Cerato-platanins are small secreted fungal proteins, and the target here is one from the Polyporaceae. Its site is mostly loop, bordered by short stretches of helix and strand.

Target sequence: MPIHTVSRVLLAAGFTATALSAASQAGFAGGGHGPVVISRNISVSYDPVYDNGATPLSKVACSGGSNGLMAKGYTDFASIPTFPYIGSADIVEGYNSTRCGECWELKYEAPTVKDVIYLIVVDAAEKGWTISTPAMNDLTYGEGEELGRVNAVARLMPQSYCGM

Starting design, a 72-residue minibinder: SLLREAMGKMREVLGGEVSEENYAKVEQILADNAESEDVDAVEQKIGKVLSYEQMNKIDPIILEFSDKVQNQ

Here is the predicted structure of the unmutated complex.
């Protein structure tokens, strides 16, 4: 059941903590950068390399360094809270990327998708995103495995959506 | 020197899995960035020369080098 029970936009009493200091947020853009786009259209493929929970994180970009996942106490793919919903993303530029461990909502661009998946990025990619086979099947109801690659919308989420 | 010490430790850990050319690149990056407070940026530069597994083996050496330089 789609749960609009979380209709938080309609907290009649709850409009208090929203988007207040718009001018201040412009100042918060620190370093002179404009707002980061929090959603993006992506190309998604799958690779069984992300299916094995016993794979050590040292094999991927988001491993060591202060921004890596090992610094947060994770050891292998199975230790990642959203496993098997993990993958590589082209927003991760390499070892110790500041984008490591980000929580993303993926939605397949088909009109009949009932749910989204929440995915933690663990690896770098040159172009497009690549996720585990189970993640691709759940994202696409199995269509993606046959197609090999699909378009999706990725939205950056608070880390708590991924159990981090 | 602290740089010589760090490179010696890296060679002990990585040995022949890294070419002499790549050892020289790593050494130059450390030399050029010895006093940097942004250790993450230094690691990211070295990470373009070494594999992820290699970086994971030597990451503690980079942190120790940075700490020692900062405390000289």
């Amino acid at each position: 059941m789609p749960i609009h029970t979380v209709s938080r936009v309609l907290l009649a009493a709850g409009f208090t903590a929203t988007a207040l200091s718009a001018a201040s947020q412009a100042g918060f853009a620190g370093g002179g950068h404009g707002p980061v786009v929090i959603s993006r259209n992506i190309s998604v493929s799958y690779d069984p390399v992300y299916d094995n929970g016993a794979t050590p994180l040292s094999k991927v970009a988001c491993s060591g360094g202060s921004n890596g996942l090992m610094a947060k106490g994770y050891t292998d793919f199975a230790s990642i809270p959203t496993f098997p919903y993990i993958g590589s993303a082209d927003i991760v530029e390499g070892y110790n990327s500041t984008r490591c461990g980000e929580c993303w909502e993926l939605k397949y661009e088909a009109p009949t998708v009932k749910d989204v998946i929440y995915l933690i990025v663990v690896d770098a990619a040159e172009k497009g995103w690549t996720i585990s086979t189970p993640a691709m099947n759940d994202l696409t109801y199995g269509e993606g495995e046959e197609l090999g690659r699909v378009n999706a919308v990725a939205r950056l989420m608070p880390q708590s959506y991924c159990g981090m | 020197s602290l740089l010589r010490e760090a490179m010696g430790k890296m060679r002990e850990v990585l040995g022949g899995e890294v070419s002499e050319e790549n050892y020289a690149k790593v050494e130059q990056i450390l030399a050029d960035n010895a006093e940097s407070e942004d250790v993450d940026a230094v690691e990211q530069k070295i990470g373009k020369v070494l594999s992820y597994e290699q970086m994971n083996k030597i990451d503690p050496i980079i942190l120790e080098f940075s700490d020692k330089v900062q405390n000289q």

All structures and binding outcomes below are computed, and none has been tested by experiment.

Two target segments, S58–N67 and E93–S97, form most of the site. From the binder's third helix, D40, E43 and Q44 hydrogen-bond to target N96. From its fourth, Y52 and M55 pack against target Y95, while E53 and N56 meet the segment beginning at target S58. Mutations always refer to the binder, and each mutant is built on the current lead, initially the starting design.

## Mutant 1: E43R

Binder E43 hydrogen-bonds to target N96. Computationally, E43R compares unfavorably with the current lead. Arginine only packs against N96, the pose shifts, and binder Q44 loses its hold on N96. New contacts from binder N56 and D59 to target Y95 do not compensate. The position probably needs a hydrogen-bond acceptor, which the arginine side chain lacks.

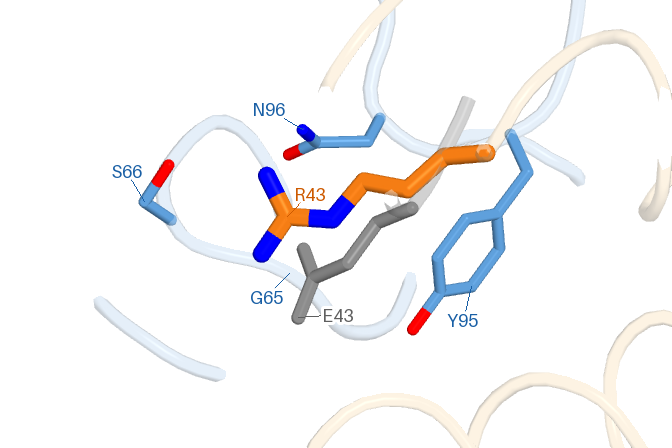
E43R near target Y95 and N96, with the old side chain gray, the new one orange and target residues blue. These views use one predicted model apiece and draw its polar contacts as dashes; the text goes by what most predictions agree on, which may be fewer bonds.

## Mutant 2: E43Q/Y52I

This pair alters binder E43, the partner of target N96, and Y52, which packs on target V60, A61 and Y95. The predictions leave affinity about where it was, and the lead is unchanged. Glutamine keeps the N96 bond and adds packing on Y95, while isoleucine retains the tyrosine's partners. Neither the charge at 43 nor the ring at 52 appears essential.

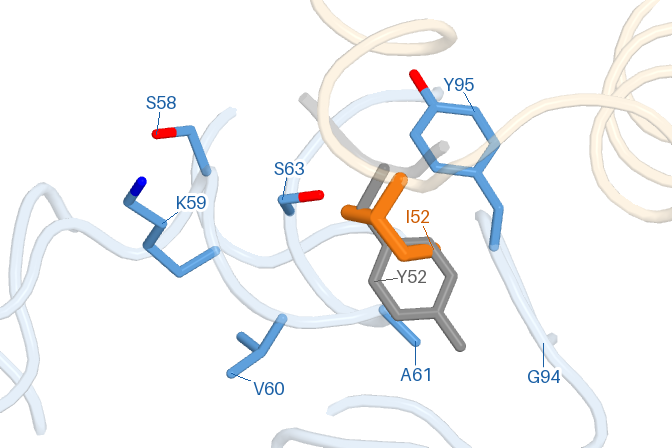
Y52I among target V60, A61 and Y95.

## Mutant 3: D40N/E53L

Binder D40 hydrogen-bonds to target S66 and N96, and E53 forms a salt bridge with target K59. In the modelled complex, D40N/E53L binds far less favorably than the current lead and has no reliable placement. Leucine cannot form the salt bridge, and asparagine may bond more weakly than aspartate, but their effects cannot be separated.

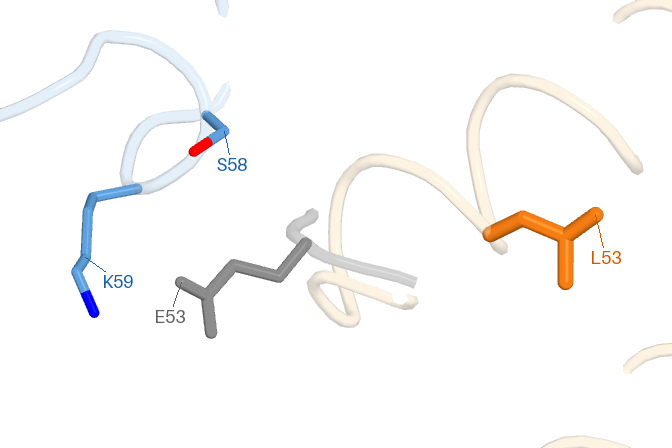
E53L overlaid on the earlier pose, beside target S58 and K59.

## Mutant 4: Q44I/Y52W

Binder Q44 hydrogen-bonds to the backbone of target N96, while Y52 lies against target V60, A61 and Y95. Q44I/Y52W is predicted to be a severe impairment, with no dependable pose. Isoleucine has no polar side-chain group and tryptophan may be too bulky, so either could be responsible.

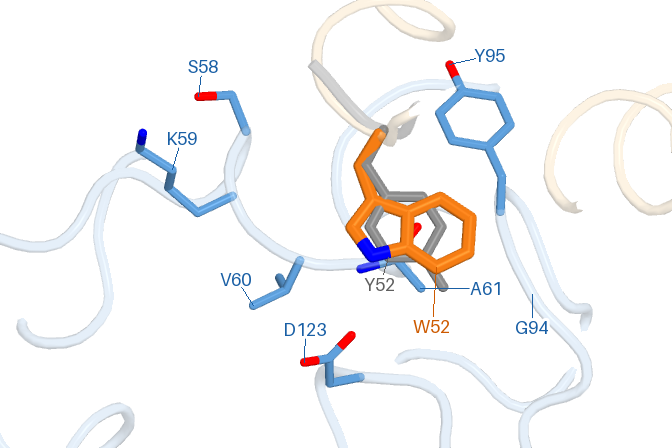
Y52W near target V60, A61 and Y95.

## Mutant 5: E53H

Besides pairing with the charge of target K59, binder E53 packs on that residue and S58. The binder with E53H is predicted to underperform the current lead. Histidine merely grazes S58 and leaves K59 without its partner. With the leucine mutant, this suggests that a negative charge matters here.

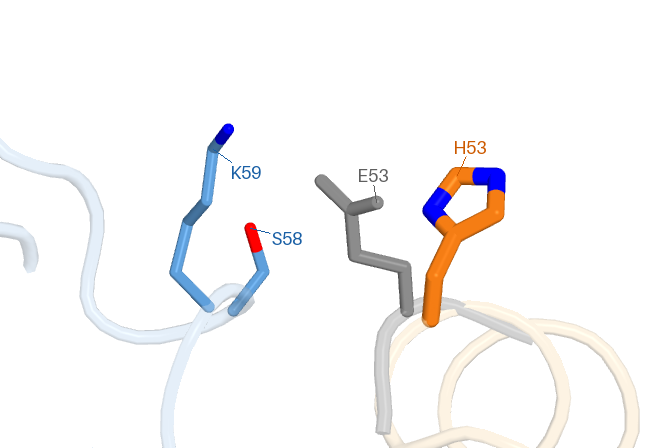
E53H beside target S58 and K59.

## Mutant 6: Y52H

Y52H puts a smaller, more polar ring where the binder's tyrosine meets target V60, A61 and Y95. Predicted binding is greatly diminished, and the binder finds no convincing position. Since the mutant containing isoleucine holds up, this patch seems to need hydrophobic surface more than aromaticity.

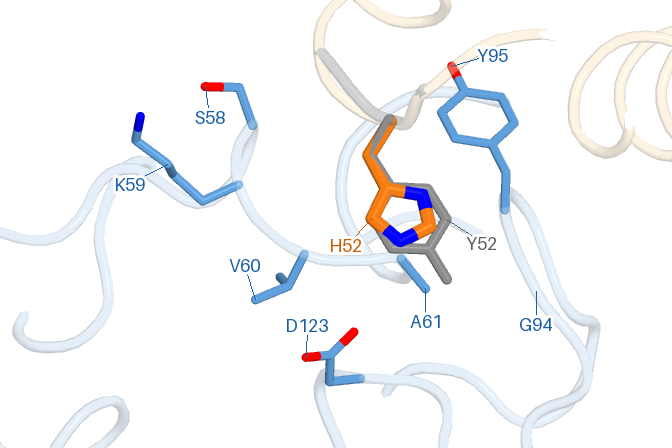
Y52H superimposed on the earlier pose, near target V60, A61 and Y95.

## Mutant 7: D59S

Binder D59 makes only glancing contact with target G65 and Y95. Computationally, D59S binds less well than the current lead. Serine is equally peripheral, and binder N56 even gains a hydrogen bond to Y95, so the contacts do not explain the decline.

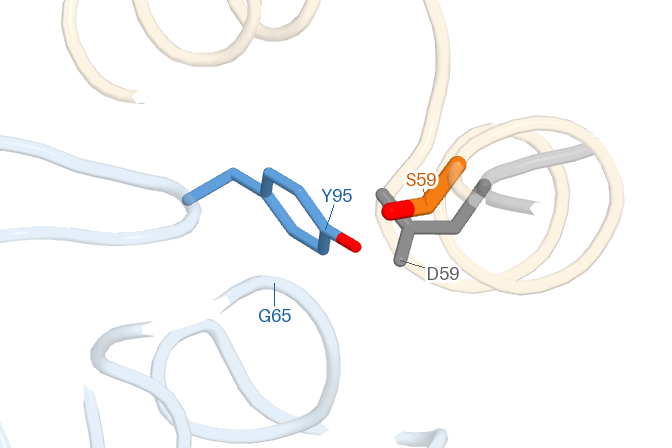
D59S near target G65 and Y95.

## Mutant 8: E43P/M55Q

Here binder E43, bonded to target N96, changes together with M55, which packs on target Y95. It would seem from the models that the pair lowers affinity. Both new residues pack on Y95, but the hydrogen bonds from binder positions 40, 43 and 44 disappear, and binder D40 approaches the like-charged target E93. Proline may distort the third helix, although a contribution from M55Q cannot be excluded.

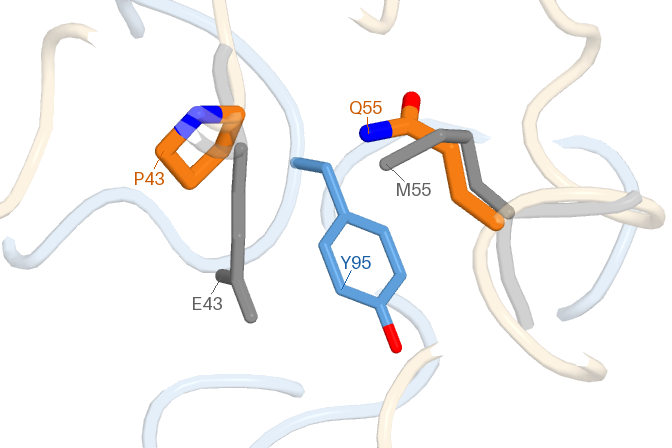
E43P/M55Q beside target Y95, with the old binder laid onto the new pose.

## Mutant 9: N22D/D67E

Neither binder N22, in the second helix, nor D67, in the fourth, contacts the target steadily. In the modelled complex, N22D/D67E binds more favorably and becomes the current lead. Both positions remain outside the interface, but binder D59 now packs on and hydrogen-bonds to target Y95. The effect is presumably indirect and cannot be assigned to either mutation.

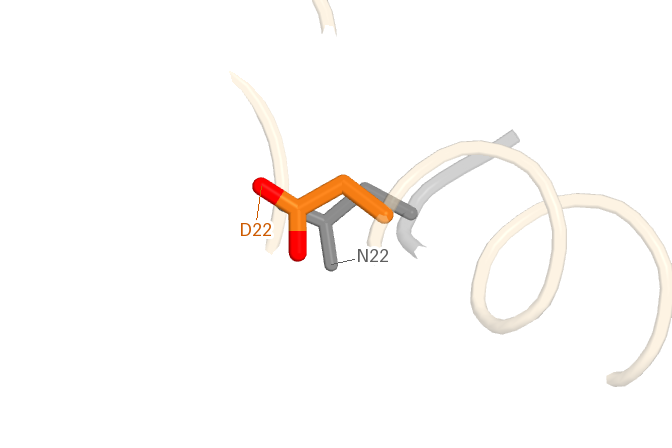
N22D, with no target residue close enough to draw.

## Mutant 10: N56F

Binder N56 hydrogen-bonds to target S63 and the backbone of G64. N56F is a large predicted impairment, leaving the pose unresolved. The phenyl ring cannot make those bonds and is probably too large for the space beside this loop.

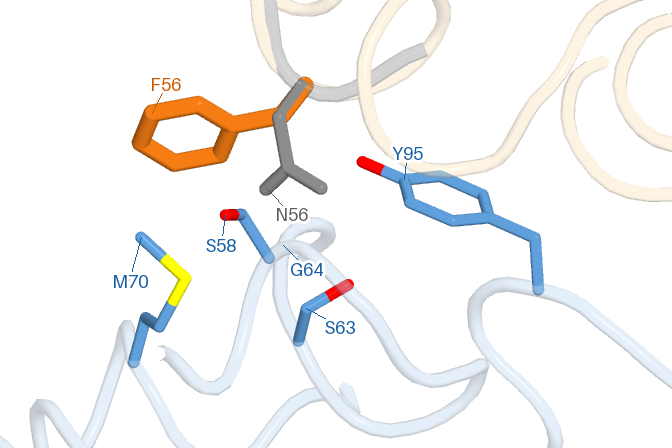
N56F overlaid on the earlier pose, near target S63, G64 and M70.

## Mutant 11: N56Y

N56Y offers a ring with a hydroxyl to the asparagine's partners, target S63 and G64. This binder is computed to fall far short of the current lead, again without a credible pose. The added polar group brings no rescue, which points to bulk as the difficulty.

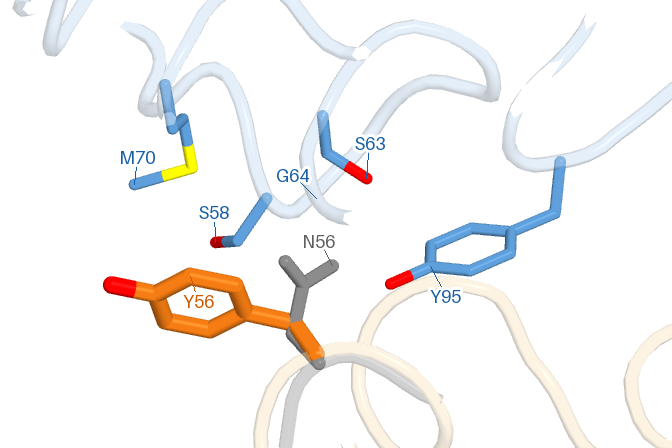
N56Y among target S58, S63, G64 and M70.

## Mutant 12: M55L/N56Q

Binder M55 rests on target Y95, and its neighbor N56 bonds to target S63 and G64. With M55L/N56Q, predicted binding drops sharply and no trustworthy arrangement emerges. Glutamine keeps the amide but lengthens it, consistent with crowding at 56, though the branched leucine may also fit poorly.

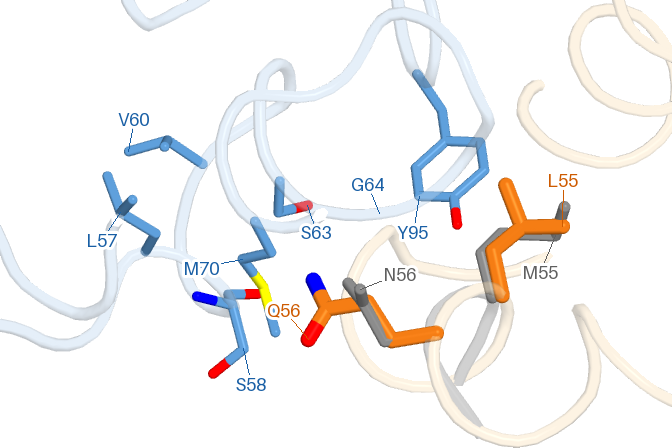
M55L/N56Q superimposed on the earlier pose, near target S63, G64 and Y95.

## Mutant 13: Y52K

Y52K introduces a charge where the binder's tyrosine covers target V60, A61 and Y95. Computationally, it compares very unfavorably with the current lead and lacks a well-defined pose. Burying an ammonium group against this largely nonpolar patch is likely to be costly, and nearby target K59 may repel it.

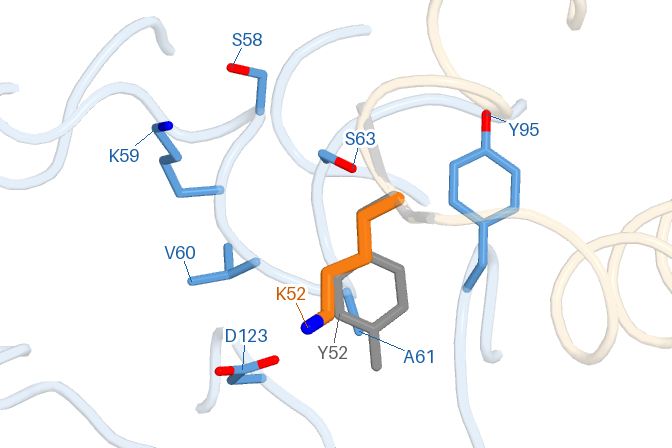
Y52K near target K59, V60, A61 and Y95.

## Mutant 14: E43M

E43M replaces the glutamate bonded to target N96 with a nonpolar chain of similar length. The expected affinity is lower. Methionine packs on target Y95 instead, and binder Q44 loses its N96 contacts, as it does with arginine at 43. The bond from position 43 may help hold its neighbor in place.

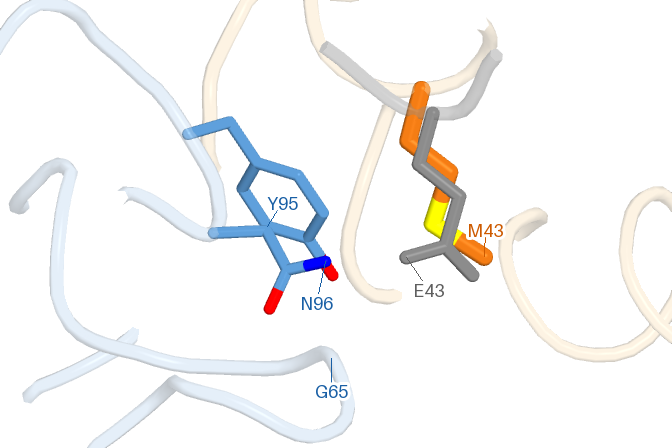
E43M beside target Y95 and N96.

## Mutant 15: D59E

In the current lead, binder D59 hydrogen-bonds to the backbone of target G65 and to Y95, on which it also packs. In the modelled complex, D59E binds more favorably and takes over as lead. Glutamate keeps both bonds but not the packing, while binder E43 gains packing on Y95 and N56 a hydrogen bond to it. The extra methylene may let the carboxylate reach its partners with less strain.

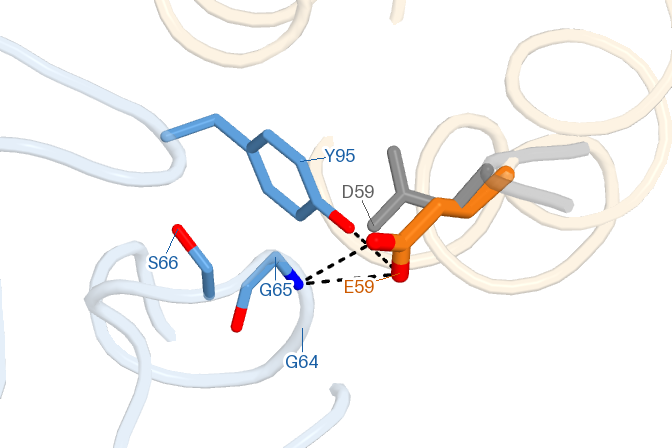
D59E near target G65 and Y95.

## Mutant 16: A24R/E37Q

Binder A24, in the second helix, and E37, in a loop, have no lasting contact with the target. A24R/E37Q makes no clear difference to predicted binding and is not carried forward. The new residues also stay clear of the target, which probably explains the tolerance.

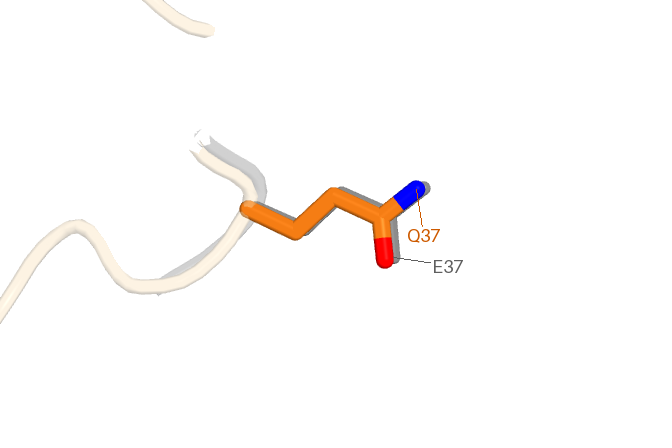
E37Q, with no target residue near enough to be shown.

## Mutant 17: Q44K/E59D

Binder Q44 bonds to the backbone of target N96, and E59 to target G65 and Y95. The binder with Q44K/E59D is predicted to underperform the current lead by a wide margin. Lysine leaves N96 and only brushes target E93, aspartate packs on Y95 without either hydrogen bond, and binder N56 loses its bond to Y95. E59D undoes an earlier gain, but the size of the drop suggests that losing the glutamine also costs something.

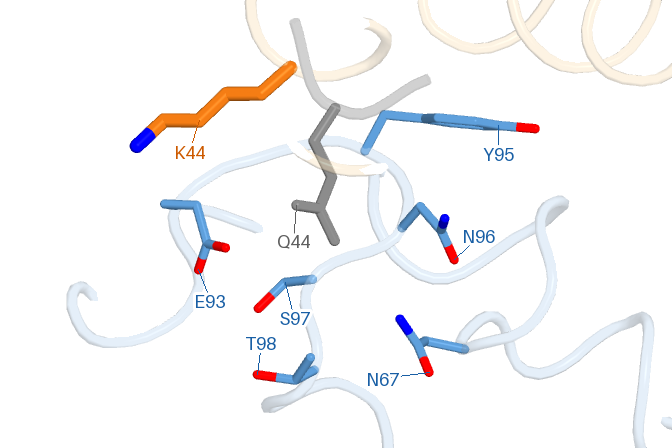
Q44K near target E93 and N96.

## Mutant 18: N56V

Binder N56 now hydrogen-bonds to target S63, Y95 and the backbones of S58 and G64, and packs on S58. With N56V, predicted binding is enhanced, and this mutant becomes the current lead. Valine gives up all those bonds and packs on target S58 and M70. They may barely have repaid the cost of stripping water from the amide. Compact size appears to distinguish valine from phenylalanine, tyrosine and glutamine.

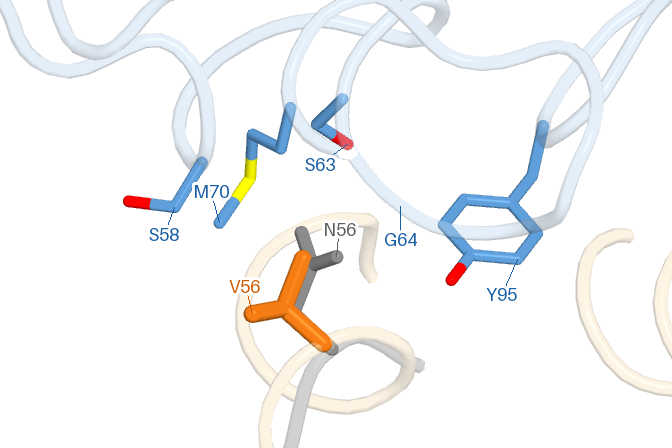
N56V among target S58, S63, G64 and M70.

## Mutant 19: K48R/M55F

Binder K48 hydrogen-bonds to the backbone of target E93, and M55 packs on target Y95. Computationally, K48R/M55F fares far worse than the current lead and cannot be placed with confidence. Both side chains grow bulkier and may crowd the target loop, but neither is tested alone.

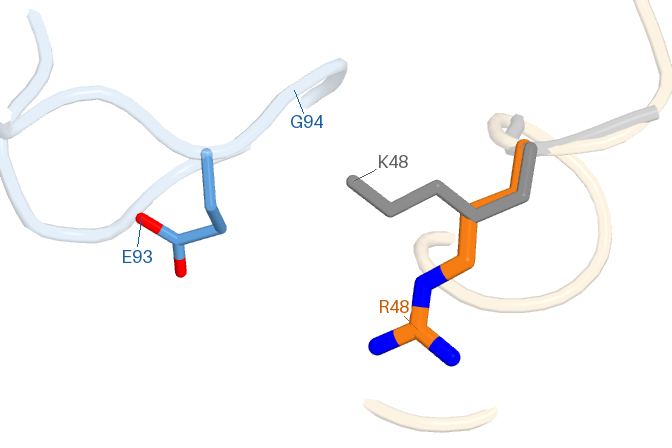
K48R overlaid on the earlier pose, beside target E93 and G94.

## The final design and what the target favors

The best design is mutant 18, which carries N22D/N56V/D59E/D67E. It has a confidently modelled interface and is predicted to bind far better than the starting design.

Final sequence: SLLREAMGKMREVLGGEVSEEDYAKVEQILADNAESEDVDAVEQKIGKVLSYEQMVKIEPIILEFSEKVQNQ

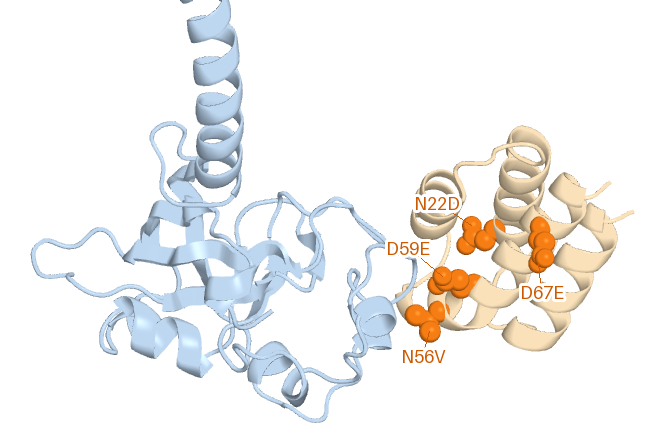
The final complex, with the target pale blue, the binder pale orange and side chains that differ from the start as orange spheres.

Along the binder's third helix, the predictions favor polar partners for target N96: D40, which also bonds to target S66, an acceptor such as glutamate or possibly glutamine at 43, and Q44. K48 adds a bond to the backbone of target E93. Arginine and methionine at 43 are disfavored, while the evidence for keeping D40, Q44 and K48 comes only from double mutants.

Along the fourth helix, they favor a hydrophobic residue at 52 against target V60, A61 and Y95, either tyrosine or perhaps isoleucine, and a compact valine at 56 against target S58 and M70. Methionine at 55 packs on target Y95, and every paired mutant replacing it fares worse. Glutamate is preferred at 53, opposite target K59, and at 59, where it reaches target G65 and Y95.

The changes to avoid are histidine or lysine at 52, large side chains at 56, and loss of the acids at 53 and 59. Overall, the models favor a close-fitting nonpolar center flanked by well-placed polar groups, and an additional hydrogen bond is not in itself a sign of improvement.